The target is a polyketide cyclase / dehydrase and lipid transport protein from Mycobacteriaceae.

Target sequence: MQSYTVRFHIDAPPRKVWRVLHPPAPPNAPRPRVLTWPTGSMEILNEGNEAGEGLVRTCVFAVPKYLLTGGRARSWETVTEAELNKLSRYVAVGAPLWSRAEGYHRLEEQPDGTTVLTFHETYHAYNPVLRFFLERPVHAKISRDNLETYEHALGYAGRVHRLA

Starting binder sequence: MIITEEEVEKAEKDLEKKIEDKFEILQKSLAKNNDNKDEIIKKFMEDIDLLILIYYIILYIFYKR

Structure prediction before any mutation:
């Protein structure tokens, strides 16, 4: 079982940071809402409440074939607890390497009105080969790639500095 | 004995369906009861652990033959 925590400082108030991380559904969006990008897609099966609590989504995304024979991975995720502009907790299951994760995104308003964002995730791989030989390096690479994506997206809210 | 890609694929599809069912149960349980969310999430995680363990046991039995 692996876990990581990373923190960002964003020169923007928590409300702006939250909207980047949890963009609201467009008005009159068809259900289920489907989001696509060049390397994957996401289907939002349930939007949840205003803060996103109860959101259920499934994703399919491309993985380099040298890392995964089929070149595709799938995940299921739900937001188990949320407080608007402050906290989003989740659980997730991944395939075909079968894994589970749980974690949270926490936003803390600073005295100057800026935001410290904490990402925390605990990861467990069920595949015996992955778990004994590759869990640490594979999780580290996936986490690094995800963090780069998040850091880029957070730039739409304001200036971003990774703290740890 | 006989190891077939059809049997492995069926087991994988069955697992995906069971996992989707567990997410549906989780969503419904969390919507009904806010006072014991930690217990609901813990039960969900235990259920997922068991489903995937059983899946790997089935695969082991197939490959041992």
């Amino acid at each position: 079982m692996q876990s990581y925590t990373v923190r960002f400082h964003i020169d923007a108030p928590p409300r702006k940071v939250w909207r980047v991380l949890h963009p609201p559904a467009p008005p009159n969006a068809p259900r289920p809402r489907v989001l696509t990008w060049p390397t994957g897609s996401m289907e939002i099966l349930n939007e949840g409440n205003e803060a996103g609590e109860g959101l259920v989504r499934t994703c399919v995304f491309a993985v380099p074939k040298y890392l995964l024979t089929g070149g595709r991975a799938r995940s299921w995720e739900t937001v188990t607890e949320a407080e608007l502009n402050k906290l989003s907790r989740y659980v997730a299951v991944g395939a075909p390497l079968w894994s589970r994760a749980e974690g949270y995104h926490r936003l803390e308003e600073q005295p100057d009105g800026t935001t410290v964002l904490t990402f925390h995730e605990t990861y467990h791989a069920y595949n015996p080969v992955l778990r004994f030989f590759l869990e640490r390096p594979v999780h580290a690479k996936i986490s690094r790639d995800n963090l780069e994506t998040y850091e880029h997206a957070l730039g739409y809210a304001g200036r971003v500095h990774r703290l740890a | 004995m006989i190891i077939t890609e059809e049997e492995v694929e069926k087991a994988e599809k069955d697992l995906e369906k069971k996992i989707e069912d567990k997410f549906e149960i989780l969503q419904k349980s969390l919507a009904k009861n806010n006072d014991n969310k930690d217990e609901i999430i813990k039960k969900f995680m235990e259920d997922i652990d068991l489903l995937i363990l059983i899946y790997y046991i089935i695969l082991y039995i197939f490959y041992k033959r």

Every structure and effect described here is a computed prediction, not a measurement.

The first variant is E12D + L26A + I41V + Y56A. In the starting binder, our first baseline, E12 grazes target P96 and W98, L26 rests on target T78, I41 on target T80, and Y56 on target Y126 and N127. The predicted verdict is a loss. The variant cannot be placed reliably on the target. All four side chains shrink, so too much contact surface may be gone.

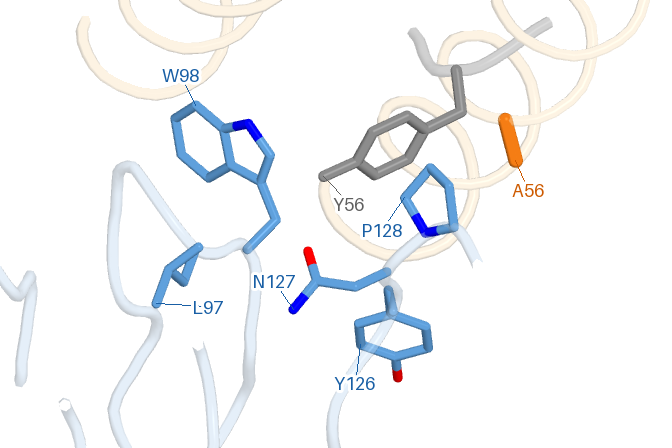
Y56A near target W98, Y126 and N127, with the old side chain gray, the new one orange and target residues blue. Dashes in these pictures mark polar contacts in a single prediction; the text follows the consensus of the predictions, so the two can differ.

Next comes E20T. In the binder's first helix, E20 lies against target W76 and hydrogen bonds to it. It seems from the prediction that this variant binds more strongly than the baseline. Threonine keeps the hydrogen bond, while binder F23 gains contact with target V91 and binder Q27 forms a hydrogen bond to target T78. A shorter, uncharged partner for W76 may let the helix settle more snugly. E20T joins the baseline.

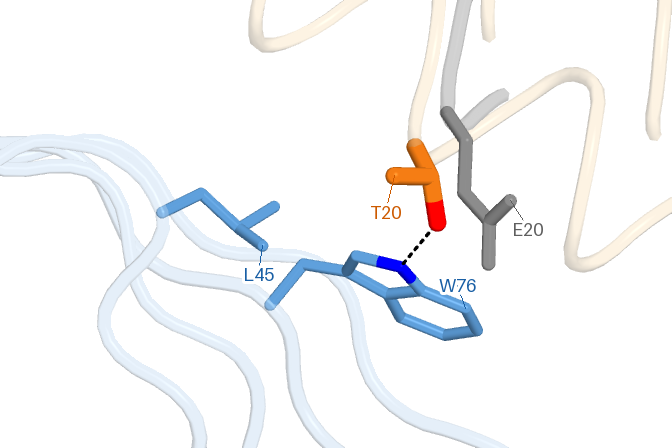
E20T beside target L45 and W76.

In E24D + K37R + D49N + Y56F, the original E24 skims target L45, K37 and D49 form salt bridges with target E53 and R100 respectively, and Y56 contacts target W98, Y126 and N127. Swapped into the baseline, these changes severely impair predicted binding. R37 and F56 preserve the old contacts, but D24 has no stable partner and neutral N49 cannot form the salt bridge. That lost charge pair may contribute, though it is not tested alone.

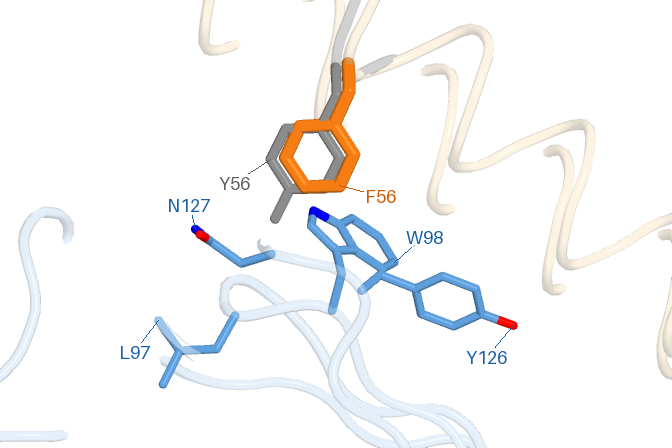
Y56F among target L97, W98, Y126 and N127.

E16R + E24P + I52M + Y55A alters both helices. E16 pairs with target R74 and touches target W76, E24 brushes target L45, and I52 and Y55 meet target W98, with I52 also reaching target Y126. The combination strongly disfavors binding in the model, and no dependable complex emerges. Arginine could repel R74, proline tends to disrupt a helix, and alanine removes a ring from beside W98. Any of these could be responsible.

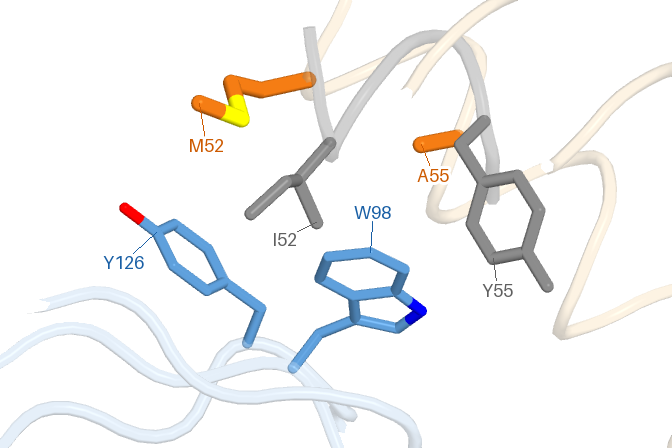
I52M and Y55A near target W98 and Y126, with the variant laid onto the earlier design's pose.

The variant T20S + Q27R + I58K + K64N replaces T20, which hydrogen bonds to target W76, and Q27, which does so to target T78 and the V79 backbone. I58 and K64 have no lasting target contacts. This is predicted to be a worse binder than the baseline. S20 still touches W76 and R27 lies against target N46 and V56, but all those hydrogen bonds disappear, a plausible cause of the decline.

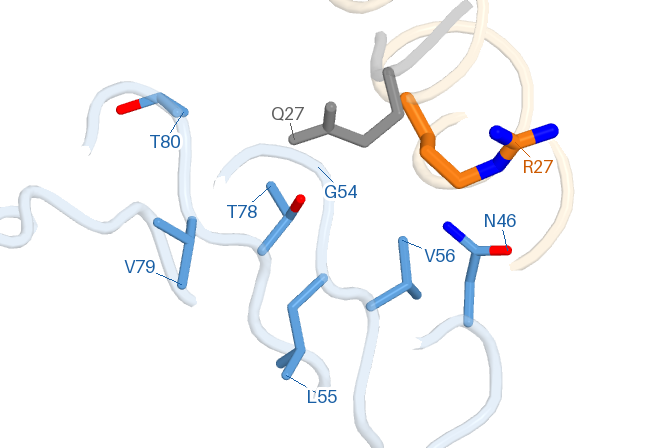
Q27R near target N46, G54, V56, T78 and V79.

Consider I19E + Q27N + I48H + Y56Q. I19 contacts target W76, V93 and W98, Q27 bonds to target T78 and V79, I48 meets target V93 and Y126, and Y56 sits by target W98, Y126 and N127. The prediction places this variant far below the baseline, with no trustworthy binding arrangement. Three side chains facing a largely nonpolar surface become polar or charged, probably making them costly to bury.

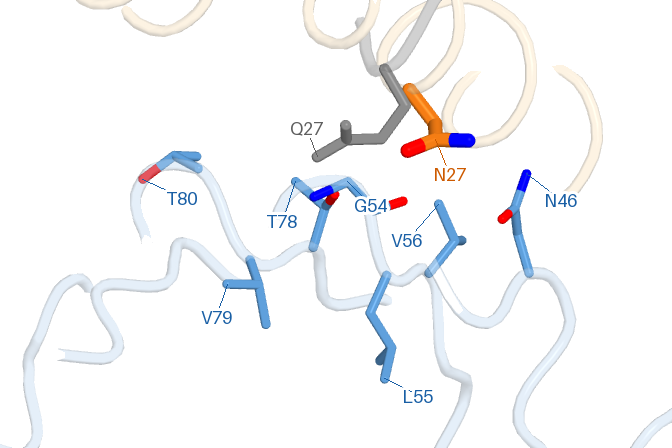
Q27N near target G54, V56, T78 and V79.

E24K reverses the charge of a binder residue that only just reaches target L45. The computed verdict is neutral. Lysine lies more fully against L45, and binder E16 and F23 add contacts with target W98 and V56, respectively. Neither residue at position 24 forms a salt bridge with the target, which may explain the tolerance. The baseline keeps E24.

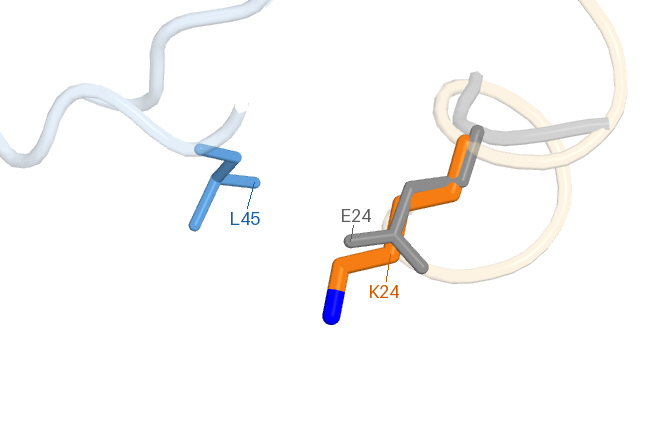
E24K beside target L45.

I52V trims a methyl group from a second-helix residue that leans on target W98 and Y126. This variant appears, in the model, to bind about as strongly as the baseline. Valine still reaches both rings, suggesting that a slightly smaller branched, nonpolar side chain does the same job. The baseline retains I52.

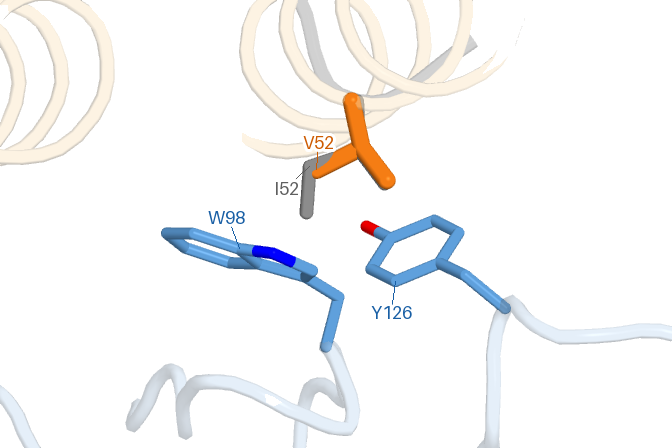
I52V beside target W98 and Y126.

Now take E12I + Q27S + M45F + D49E. E12 is at the fringe of target P96 and W98, and Q27 bonds to target T78 and V79. M45 lies across target V91, R100 and E102, while D49 has a salt bridge to target R100 and a hydrogen bond to target Y126. Introduced into the baseline, the set boosts predicted binding.

I12 makes no persistent contact, and S27 hydrogen bonds to the target G54 backbone. F45 covers V91, R100 and now target V93, and its backbone bonds to Y126. E49 still touches Y126 but gives up both polar interactions, so the salt bridge is evidently dispensable here. A broad ring on the two valines and a small residue against the glycine may fit better, though no substitution can be credited alone. All four enter the baseline.

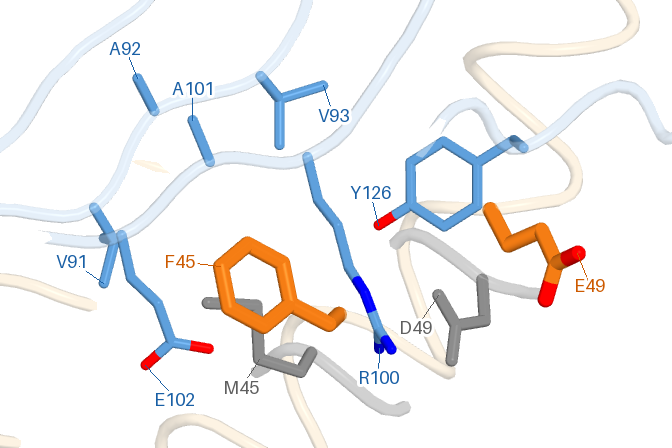
M45F and D49E near target V91, V93, R100, E102 and Y126.

In E16Q + E24K + L30M + Y60F, the outgoing E16 pairs with target R74, E24 grazes target L45 and V56, L30 touches target T80, and Y60 touches target L68. Together, the substitutions are predicted to disfavor binding. The new residues keep the same neighbors, but Q16 loses the salt bridge and binder K37 loses a hydrogen bond to the T80 backbone. These polar losses are likelier causes than E24K, which is neutral alone in the earlier baseline.

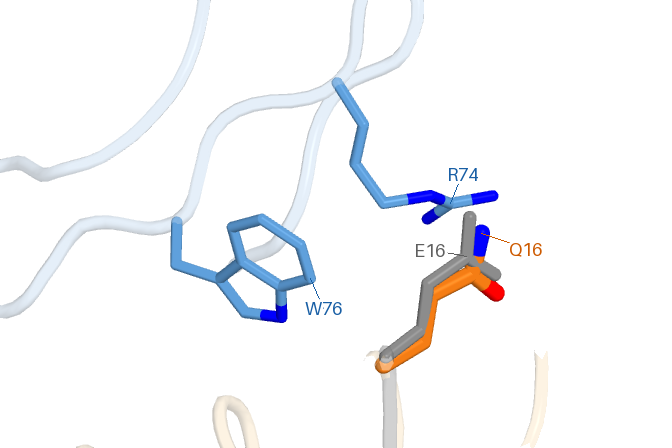
E16Q beside target R74 and W76.

Y55M exchanges a ring that contacts target W76 and W98 for a flexible chain. The variant is modelled as a poorer binder than the baseline. Methionine reaches only W98, and binder F45 loses its contacts with target V93 and Y126, although the first helix gains some elsewhere. The broad tyrosine probably bridges the two tryptophans in a way methionine cannot.

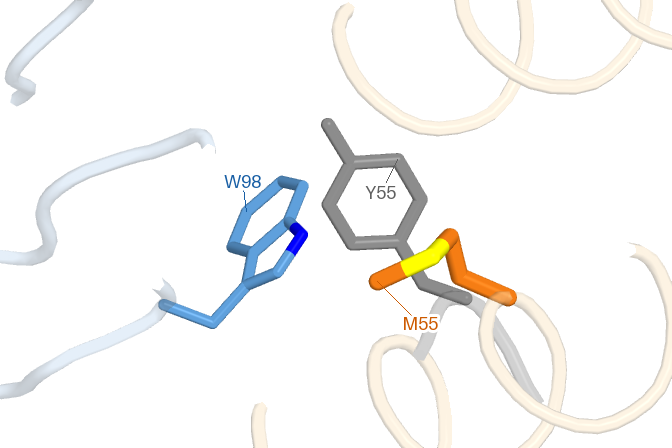
Y55M beside target W98, with the old binder laid onto the new pose.

The next variant is M1G + T20I + S27T + E49D. M1 has no regular target partner, T20 and S27 hydrogen bond to target W76 and G54 respectively, and E49 rests on target Y126. Its predicted binding falls well below the baseline's. D49 gains a hydrogen bond to Y126, but I20 and T27 lose theirs, and binder K37 loses its links to target E53 and T80. Isoleucine has no hydroxyl to offer W76, and the extra bulk at 20 and 27 may displace the helix.

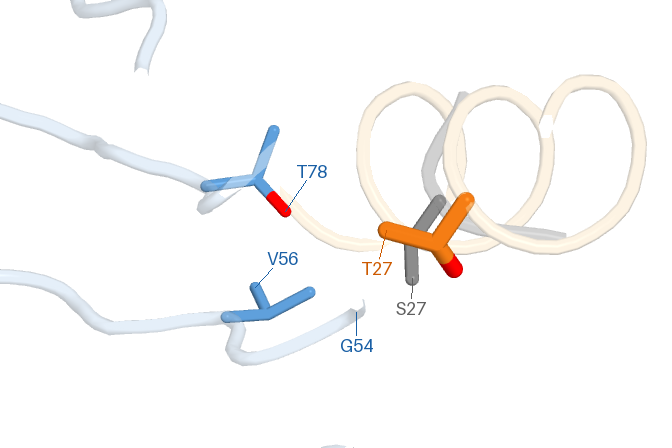
S27T near target G54, V56 and T78.

F45M + I48K + L53I + R65G starts from F45 on target V91, V93 and R100, I48 lightly touching target V93 and Y126, L53 against target Y126 and N127, and R65 with no settled contact. The verdict from the model is a loss. The binder shifts, K48 and I53 hold no contacts, and binder I52 leaves target V93 and W98. M45 keeps both valines, so the trouble may lie more with a charge at 48 or the altered branching at 53.

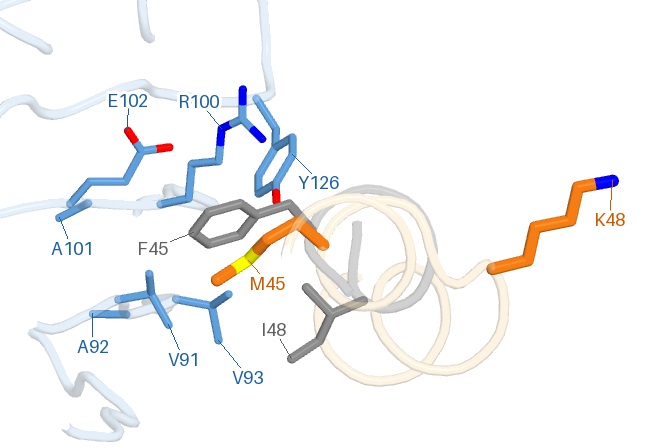
F45M and I48K near target V91, V93, R100 and Y126.

With T20K + S27Q + K37Y + Y63F, the residues replaced are T20 and S27, bonded to target W76 and G54, K37, linked to target E53 and T80, and Y63, lying on target T69 and G70. It seems from the model that this variant binds much less strongly than the baseline. Q27 bonds to target T78 and V79, and Y37 to T80, but the side-chain links to W76, G54, E53 and the T69 loop vanish. The new bonds apparently cannot offset such widespread losses.

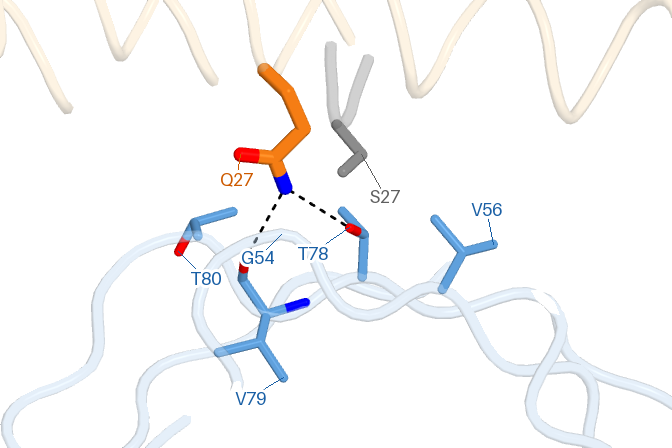
S27Q near target G54, T78, V79 and T80.

I52D puts an acid in place of a side chain nestled among target V93, W98 and Y126. This one swap sharply impairs predicted binding. Aspartate retains only W98, and binder L53 loses target Y126 and N127. Compare the earlier, neutral I52V: the site seems to accept a smaller nonpolar residue, but not a charge that must shed water without finding a partner.

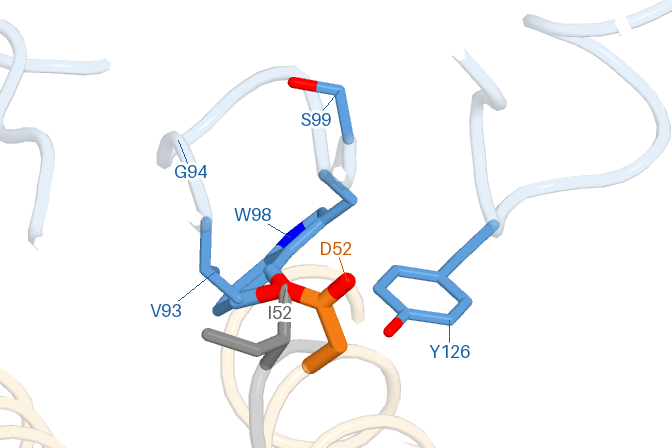
I52D near target V93, W98 and Y126.

S27N + L53R + Y56G + Y63V changes S27, bonded to target G54, L53, on target Y126 and N127, Y56, on target T69, W98 and L130, and Y63, on target T69 and G70. These substitutions weigh heavily against binding in the prediction. N27 bonds to target T78 instead, R53 and G56 make only glancing contacts, and V63 has none that last. The binder's far end likely loses its nonpolar grip, and glycine may also loosen the helix.

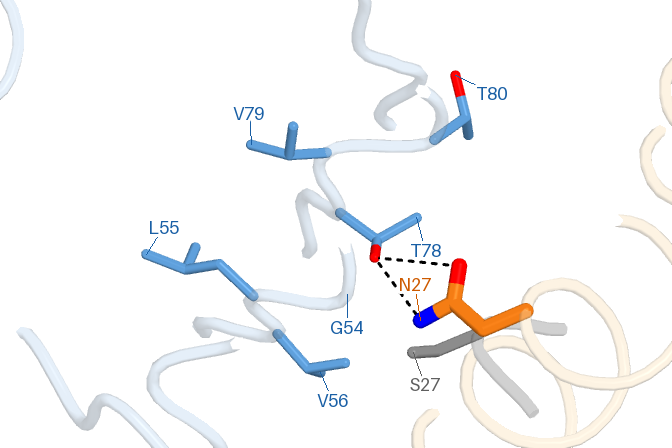
S27N near target G54, V56 and T78.

In E16V + S27N + F44W + F45Y, the existing E16 pairs with target R74, S27 bonds to target G54, F44 skims target V93, and F45 covers target V91, V93 and R100. The variant is expected to be a much worse binder than the baseline. W44 meets both valines, N27 adds a bond to target T78, and Y45 bonds to the target A101 backbone. However, the salt bridges from binder positions 16 and 37 are gone. Those losses, or crowding by the larger rings, may outweigh the additions.

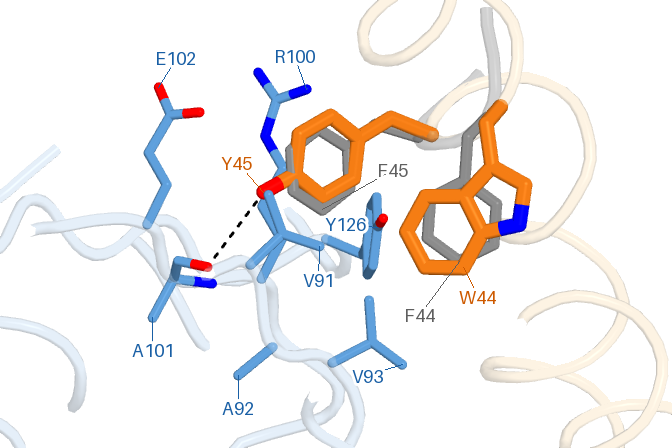
F44W and F45Y near target V91, V93, R100 and A101.

D35K reverses a charge in the loop between the binder's helices, where D35 has no consistent target contact. The prediction puts it level with the baseline. Lysine finds no partner either, so the position probably lies too far from the target to matter. The baseline keeps D35.

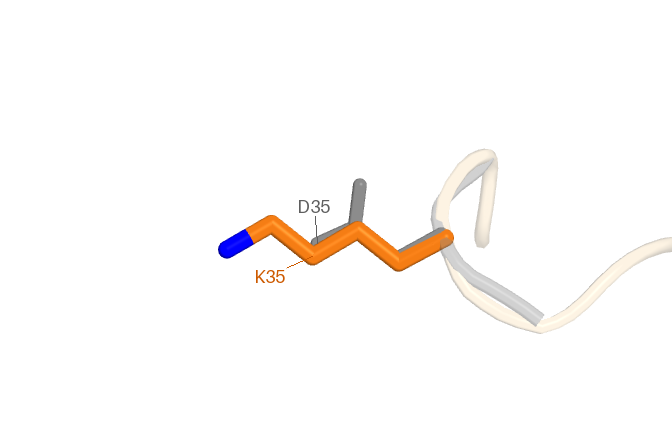
D35K, with no target residue close enough to be drawn.

E24K + F45M + E49D + Y63F replaces E24, at the edge of target L45 and V56, F45, on target V91, V93 and R100, E49, on target Y126, and Y63, on target T69 and G70. The computed verdict is a loss. D49 recovers the R100 salt bridge, but M45 and binder I52 lose V93, and F63 leaves the target loop. That salt bridge apparently cannot make up for the reduced contact.

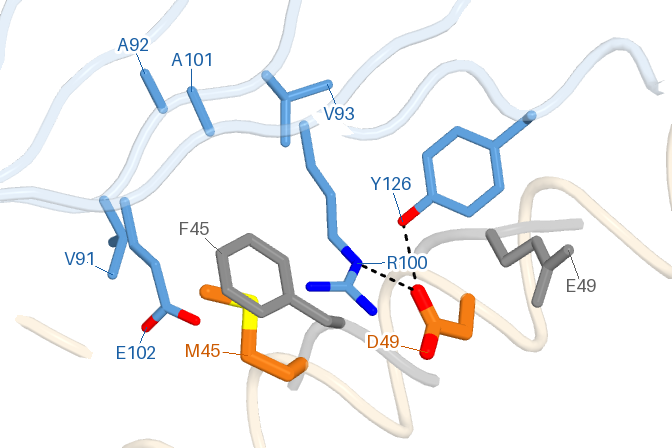
F45M and E49D near target V91, V93, R100, E102 and Y126.

The best design carries E12I + E20T + Q27S + M45F + D49E. It is predicted to bind far better than the starting binder, with a confidently modelled interface.

Final binder sequence: MIITEEEVEKAIKDLEKKITDKFEILSKSLAKNNDNKDEIIKKFFEDIELLILIYYIILYIFYKR

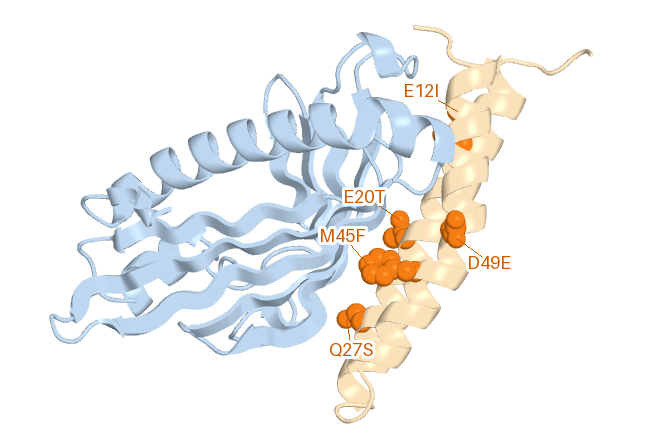
The final complex, with the target pale blue, the binder pale orange and the side chains that differ from the start as orange spheres.

For this target, the predictions favor broad nonpolar coverage with a few well-placed polar links. On the binder's first helix, I19 meets target W76, F23 spans target W76, T78 and V93, and L26 and L30 rest on target T78 and T80. On the second, the clearest preferences are a branched nonpolar residue at 52, among target V93, W98 and Y126, and a ring at 55 across the two target tryptophans. The favored design also has F45 over target V91 and V93, L53 by target Y126, and tyrosines at 56, 60 and 63 along the target's L68 to G70 loop, though these are only tested in combinations.

Among polar residues, the predictions favor threonine at binder position 20 for target W76 and, less certainly, serine at 27 for target G54, glutamate at 16 for target R74 and lysine at 37 for target E53. Binder positions 24 and 35 tolerate charge reversal. The changes to avoid are burying a charge at 52, stripping the rings from 55 or 56, and adding bulk or hydrogen bonds at the expense of existing contacts.